The target is a DUF4288 domain-containing protein from Xanthomonadales.

Target sequence: MNNFIFHTYMVGRYYPEREDVWEENIRIYKAVSLEAARSRAMVDATADEIVYQTADGYELSWKVYSISLIKELIDDALDGVEVFSRSLLNNEAKSLQRKIEP

Starting minibinder: QVILEGTQVFRRPGKPNQVTVIAPYRGEQITLVFKFRDGSPFTDEEIEKALRIALEVLDELEELEAQ

Co-folded model of the target and the binder:
């Protein structure tokens, strides 16, 4: 098995409309194939989708925006670990999207 | 291998599957949160591996931004 490092992008969209909010994370999956690892990454990302009411009266909906393979490692298992998560300002997220979006 | 100089590791009471690491990166201090989704606790060796991977990933992301 190989270790597959996935980047996940989550977008938070408001109702009524506000500037989007973003979150990214990095997760490692030990799997027999890229397809198996990608499937696990999508399951985890989808499980993170949520809708809730903000304190100031907005509805915030978090959805998966993208999942991308960053790197494959032959060695060392940290299966199922999230090694990185951060919130992004809208302008930061849009800058990264121009470079990683197909 | 040794955890980077200037690195601080914080464990959260009641959340043994999660650690917060404050580490130097490119002249700044960054905060990273590592979490095992299955609830497994971290060993010191796993924290070091996670940090190395996280820093390597940050370099990859910076490379994409630089073009």
């Amino acid at each position: 098995m190989n270790n597959f490092i996935f980047h996940t992008y989550m977008v938070g969209r408001y109702y009524p409309e506000r500037e989007d909010v973003w979150e990214e994370n990095i997760r490692i999956y030990k799997a027999v194939s890229l397809e198996a690892a990608r499937s696990r990454a999508m399951v985890d990302a989808t499980a993170d989708e949520i809708v809730y009411q903000t304190a100031d009266g907005y509805e915030l909906s978090w959805k998966v925006y993208s999942i991308s393979l960053i790197k494959e490692l032959i060695d060392d298992a940290l299966d199922g670990v999230e090694v990185f998560s951060r919130s992004l300002l809208n302008n930061e997220a849009k800058s990264l999207q121009r470079k990683i979006e197909p | 291998q040794v955890i980077l100089e200037g690195t601080q590791v914080f464990r959260r009471p009641g959340k043994p599957n999660q650690v917060t690491v404050i580490a130097p990166y490119r002249g700044e201090q960054i905060t990273l949160v590592f979490k095992f989704r299955d609830g497994s606790p971290f060993t010191d060796e796993e924290i070091e591996k996670a940090l190395r991977i996280a820093l390597e990933v940050l370099d990859e992301l910076e490379e994409l931004e630089a073009q």

Structures and outcomes alike were computed rather than measured, with each effect judged by comparing predicted interfaces.

Round 1 changed the binder's Phe36 to Trp, Arg37 to Tyr and Gln67 to Val. Strand residue Phe36 had touched target Leu78 and Val81, loop residue Arg37 had formed salt bridges with target Asp44 and Asp48, and terminal Gln67 had met target Lys99. Predicted affinity moved downward. No reliable binding pose emerged to show which substitution was responsible, and the starting design remained the running best.

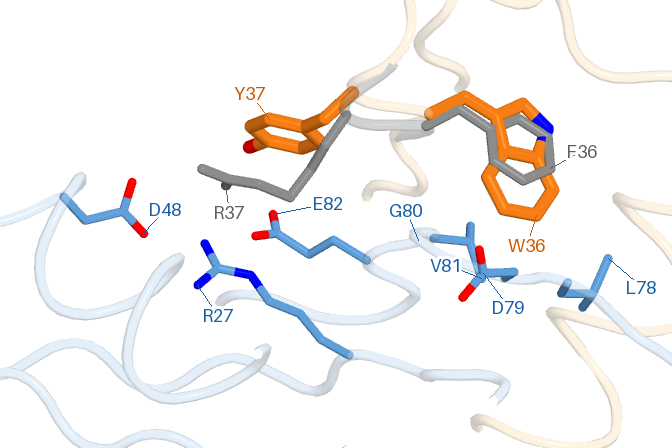
Arg37 to Tyr and Phe36 to Trp overlaid on the earlier pose near target Asp48 and Val81, with old side chains gray, new ones orange and target residues blue. In every panel, a dashed line is a polar contact in that particular model; the text follows the consensus of the predictions, so the two can differ.

Round 2 changed Lys35 to Arg in the binder's third strand, plus Val57 to Ala and Glu65 to Arg in its helix. Lys35 had shared a backbone hydrogen bond with target Glu82, Val57 had touched target Ile5 and Ile26, and Glu65's backbone had bonded to target Lys99. The predicted effect was stronger binding, and all three were kept.

Arg35 added a salt bridge to target Glu82, while Ala57 retained both neighbors. Arg65 gained a salt bridge to target Glu24, a hydrogen bond to target Tyr9 and packing against target Leu96. These pairings may have outweighed its proximity to the target's positive Arg86.

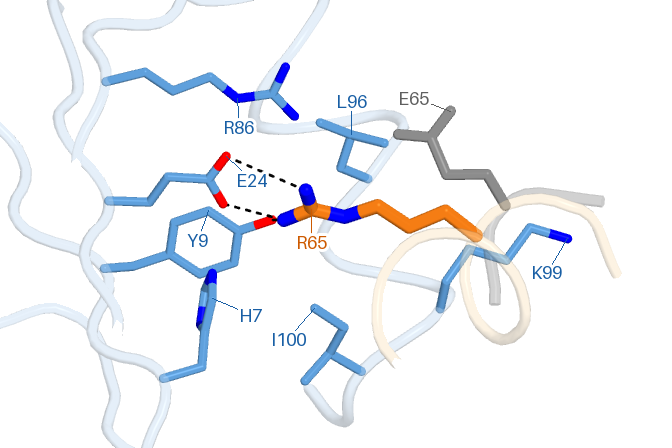
Glu65 to Arg among target Tyr9, Glu24, Arg86 and Leu96.

Round 3 tried Phe34 to Trp and Arg37 to Trp. Phe34, on the third strand, had rested against target Val83, while Arg37 had paired with the two target aspartates. The prediction classed the variant as strongly affinity-reducing. It could not be placed with confidence, perhaps because two bulky indoles were hard to accommodate.

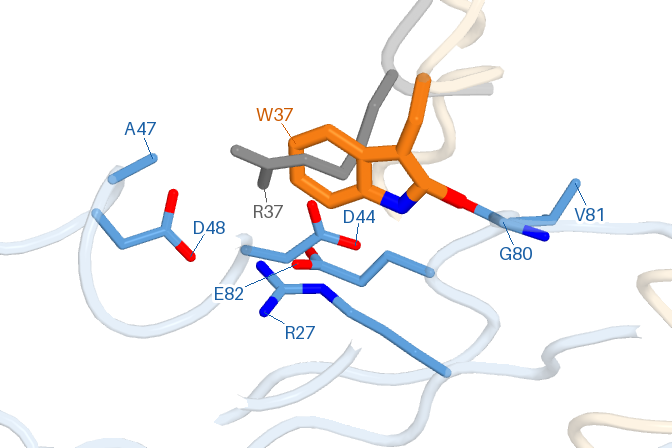
Arg37 to Trp near target Arg27, Asp44 and Asp48.

Round 4 combined Leu32 to Val, Arg35 to Val and Lys49 to Asn. Strand residue Leu32 had grazed target Val83 and Phe84, Arg35 had paired with target Glu82, and helix residue Lys49 had leaned on target Leu78. This variant was expected to bind far less tightly than the running best. Its pose was uncertain, but all three side chains were shorter, and valine cannot form a salt bridge.

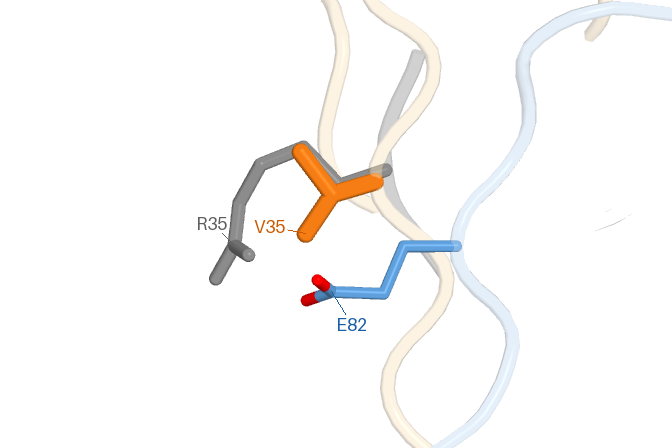
Arg35 to Val overlaid on the earlier pose beside target Glu82.

Round 5 changed Phe34 to Leu and Phe36 to Trp, replacing the rings against target Val83 and Val81. Modelled affinity fell sharply. No dependable pose emerged, though shrinking one side chain and enlarging the other may have spoiled a close hydrophobic fit.

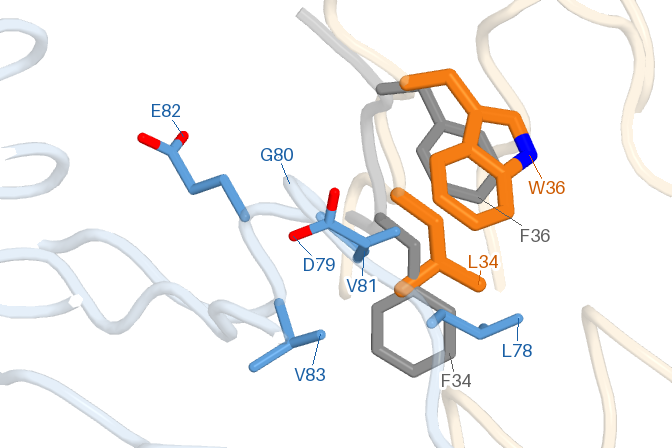
Phe34 to Leu and Phe36 to Trp near target Val81 and Val83.

Round 6 introduced Phe34 to Arg, Leu64 to Trp and Arg65 to Thr. Phe34 had covered target Val83, helix residue Leu64 had brushed target Lys99, and Arg65 had bonded to target Tyr9 and Glu24. The computed effect was much weaker binding. The complex was unresolved, but a charge at a hydrophobic contact and the loss of Arg65's reach were both plausible costs.

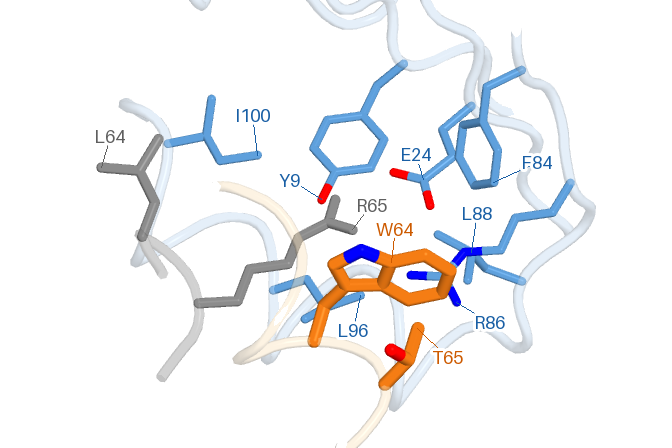
Arg65 to Thr and Leu64 to Trp overlaid on the earlier pose near target Tyr9, Glu24 and Leu96.

Round 7 changed Leu32 to Phe and, in the helix, Glu56 to Trp and Leu61 to Met. Leu32 had skimmed target Val83 and Phe84, Glu56 had grazed target Lys71 and Leu73, and Leu61 had nestled against target His7 and Ile100. The set was predicted to be strongly affinity-reducing. Added bulk may have hurt, but there was no trustworthy pose to check.

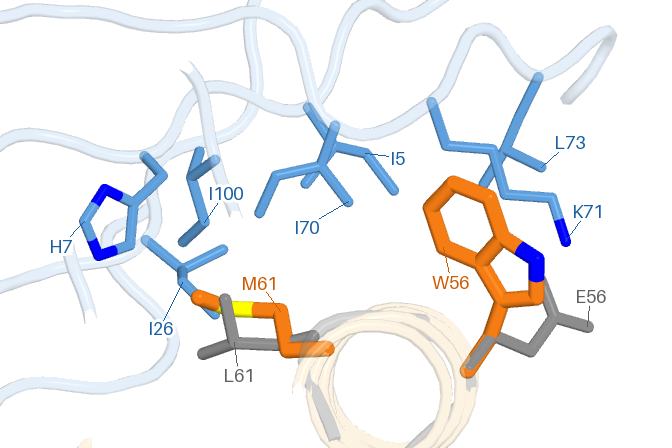
Leu61 to Met and Glu56 to Trp overlaid on the earlier pose near target His7, Lys71 and Leu73.

Round 8 paired Arg35 to Tyr with Lys49 to Gln, altering the contacts with target Glu82 and Leu78. The variant was expected to bind much less tightly than the running best. Its placement was unclear, though removing two positive charges near an acidic stretch of the target could explain the drop.

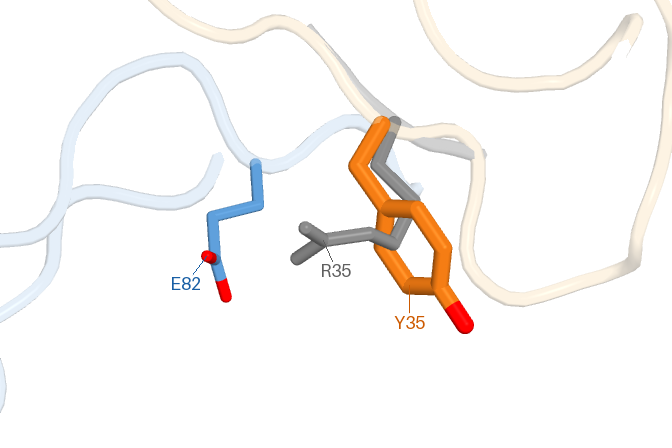
Arg35 to Tyr beside target Glu82.

Round 9 tried Phe34 to His with Arg35 to Tyr, at the strand positions facing target Val83 and Glu82. Predicted affinity declined. His34 still touched target Val83 and hydrogen-bonded to its backbone, while Tyr35 lay against target Glu82. The new bond apparently did not make up for a lost salt bridge and a less hydrophobic ring.

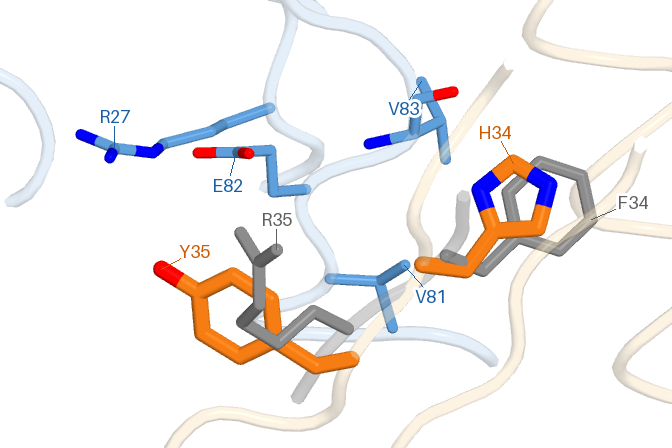
Phe34 to His and Arg35 to Tyr beside target Glu82 and Val83.

Round 10 changed Arg37 to Lys and Ala57 to Val. Arg37 had bridged to target Asp44 and Asp48, and Ala57 had touched target Ile5 and Ile26. The expected effect was weaker binding. Val57 kept the same partners, but Lys37 formed a salt bridge only with target Asp48. That loss or valine's extra bulk may have mattered, despite new salt bridges elsewhere.

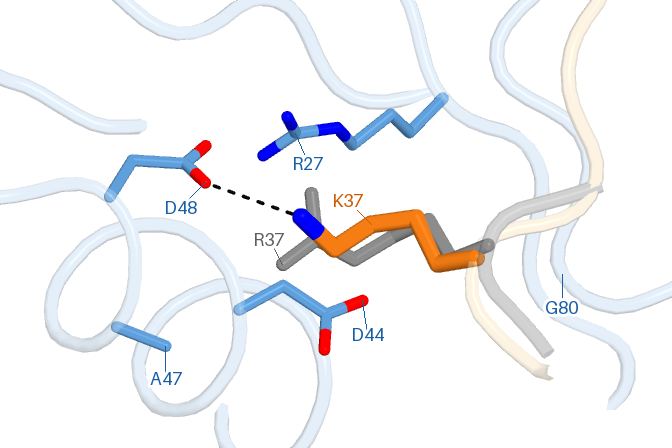
Arg37 to Lys near target Arg27, Asp44 and Asp48.

Round 11 made one substitution, Val33 to Arg, at a strand position in light contact with target Glu82, Val83 and Phe84. It was classed as affinity-enhancing in the prediction and joined the running best. Arg33 touched those residues just as lightly, so direct contacts did not explain the gain. Longer-range attraction to target Glu82 was one possibility.

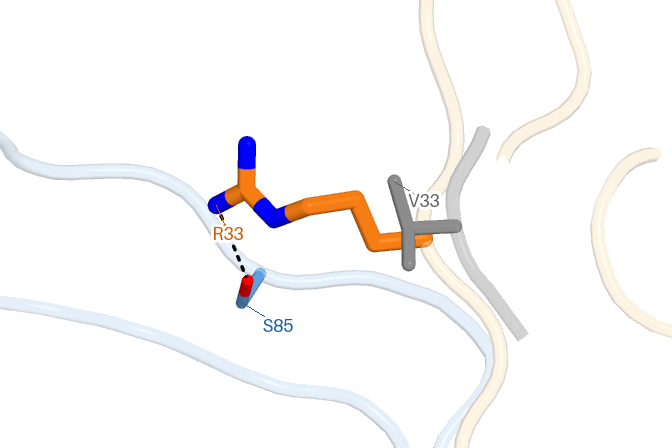
Val33 to Arg near target Ser85.

Round 12 combined Arg35 to Lys, Lys49 to Glu and Ala66 to Val. Arg35 had paired with target Glu82, and Lys49 now had a salt bridge to target Asp76 alongside its packing. Helix residue Ala66 had no regular partner. The variant was expected to bind far less tightly than the running best, and its pose was uncertain. Since the starting design had accommodated Lys35, repulsion between Glu49 and target Asp76 was a reasonable suspect.

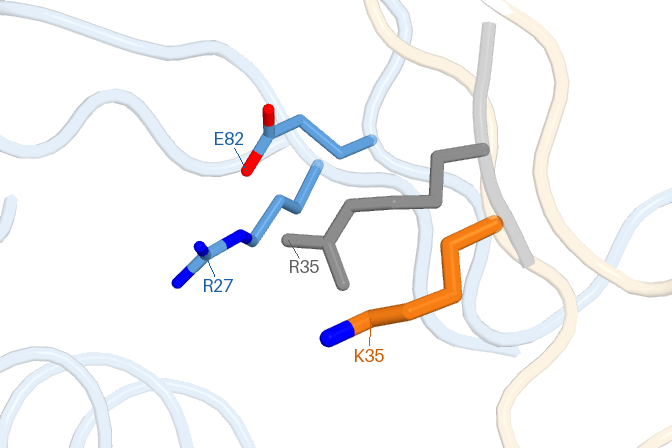
Arg35 to Lys near target Arg27 and Glu82.

Round 13 changed Thr20 to Ile and Glu60 to Thr. Thr20, on the second strand, had made no lasting target contact, while helix residue Glu60 had touched target Ile70 and Lys71. Predicted affinity moved upward, and both were kept. Ile20 stayed off the interface, Thr60 retained contact with target Ile70, and binder Arg33 gained a salt bridge to target Glu82. A small, uncharged side chain may suit that target isoleucine, though neither substitution was tested alone.

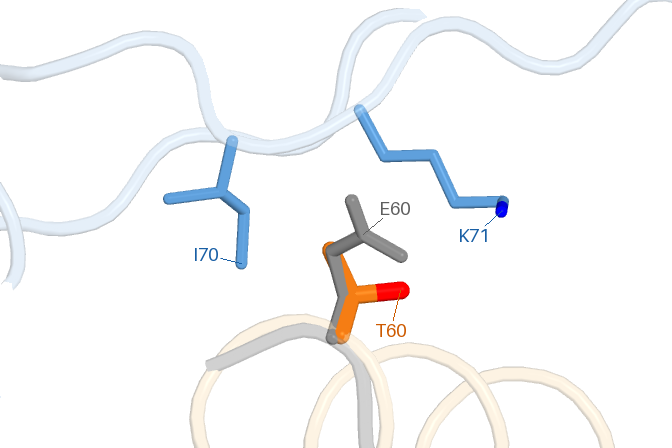
Glu60 to Thr beside target Ile70 and Lys71.

Round 14 tried Arg37 to Val and Arg65 to His. Arg37 had paired with target Asp44 and Asp48, and Arg65 with target Glu24 and Tyr9. The modelled effect was weaker binding. Val37 kept a backbone hydrogen bond to target Gly80 and His65 still touched target Leu96, but the arginines' salt bridges and the bond to target Tyr9 disappeared, probably at a cost.

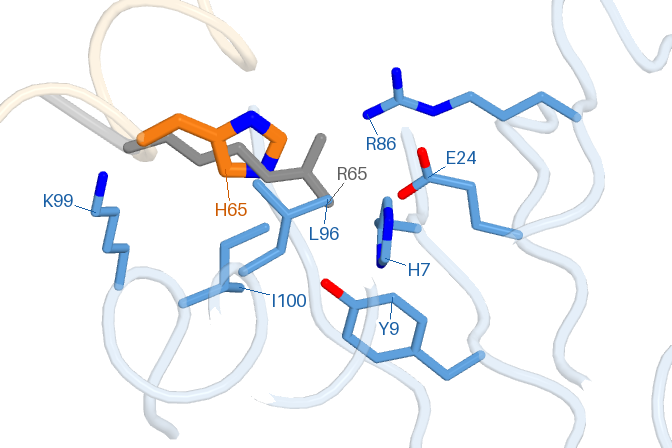
Arg65 to His among target Tyr9, Glu24, Leu96 and Ile100.

Round 15 changed Arg37 to Phe and Leu64 to Tyr. Arg37 had held its salt bridges close to the target's like-charged Arg27, while Leu64 had only brushed target Ile70 and Lys99. The pair was predicted to be affinity-enhancing and was carried forward.

Phe37 kept the backbone bond to target Gly80 and spread across target Arg27, Tyr29, Asp44 and Gly80 through Glu82. Broad packing without charge repulsion may have outweighed the salt bridges lost here and at binder Arg33 and Lys49. Tyr64 had no consistent target contact, but a contribution could not be excluded.

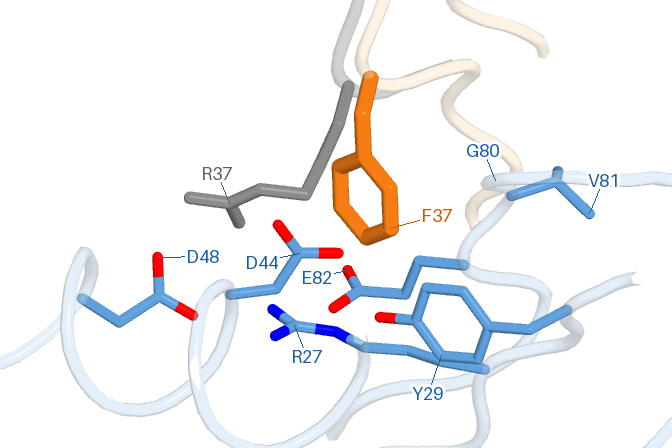
Arg37 to Phe among target Arg27, Tyr29, Asp44 and Gly80.

Round 16 changed only Leu61 to Gln, where leucine had sat against target His7, Ile26 and Ile70. The variant was expected to bind far less tightly than the running best. Gln61 kept two of those partners but lost target Ile26, and binder Phe37 lost touch with target Glu82. A polar amide probably suited this largely hydrophobic patch poorly.

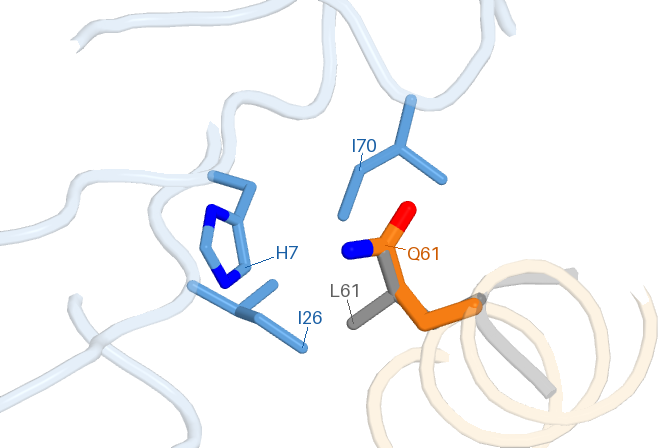
Leu61 to Gln beside target His7, Ile26 and Ile70.

Round 17 paired Phe42 to Gln with Lys49 to Tyr. Loop residue Phe42 had touched target Val81, and Lys49 had rested on target Leu78. Predicted affinity dropped steeply. With no reliable pose, the loss of a hydrophobic ring and the replacement of a flexible, positive side chain both remained possible causes.

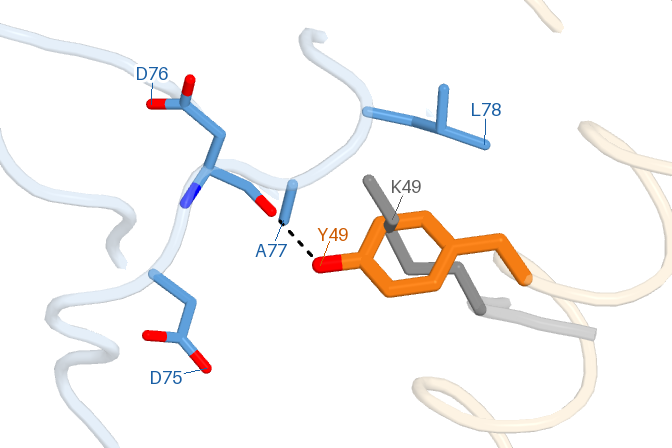
Lys49 to Tyr near target Asp76 and Leu78.

The overall best came from round 15 and was predicted to bind far better than the start, with a confidently modelled interface. It carried Thr20 to Ile, Val33 to Arg, Lys35 to Arg, Arg37 to Phe, Val57 to Ala, Glu60 to Thr, Leu64 to Tyr and Glu65 to Arg.

Final sequence: QVILEGTQVFRRPGKPNQVIVIAPYRGEQITLRFRFFDGSPFTDEEIEKALRIALEALDTLEEYRAQ

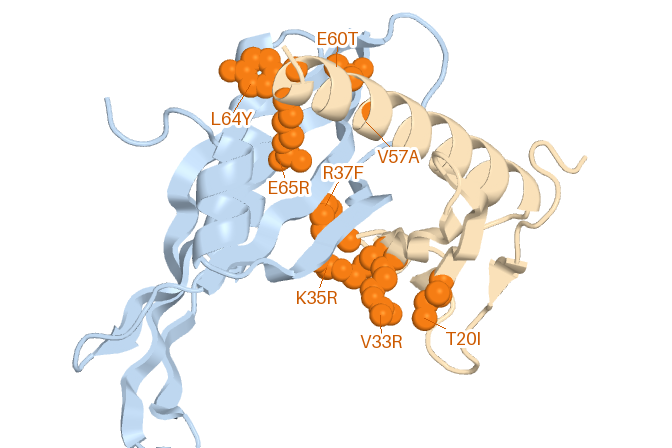
The final complex, with the target pale blue, the binder pale orange and side chains that differ from the start as orange spheres.

Against this target, the predictions favor a binder strand and loop that bond to the backbone of target Gly80 and Glu82. Phenylalanines at binder positions 34, 36 and 42 cover target Val81 and Val83, and another at 37 lies against target Arg27 and Tyr29. Arginine is favored at binder position 33, at 35 beside target Glu82, and at 65 within reach of target Glu24 and Tyr9. Along the binder helix, the favored arrangement has Lys49 against target Leu78, small residues at 57 and 60, and hydrophobic Ile53, Leu58 and Leu61 over the target's isoleucine-rich surface.

The clearest thing to avoid is a polar replacement for binder Leu61, since glutamine alone sharply reduced predicted affinity. The predictions also discourage replacing binder Phe34, Phe36, Phe42 or Lys49, or giving up Arg35 or Arg65, although that evidence comes from substitutions made in combination.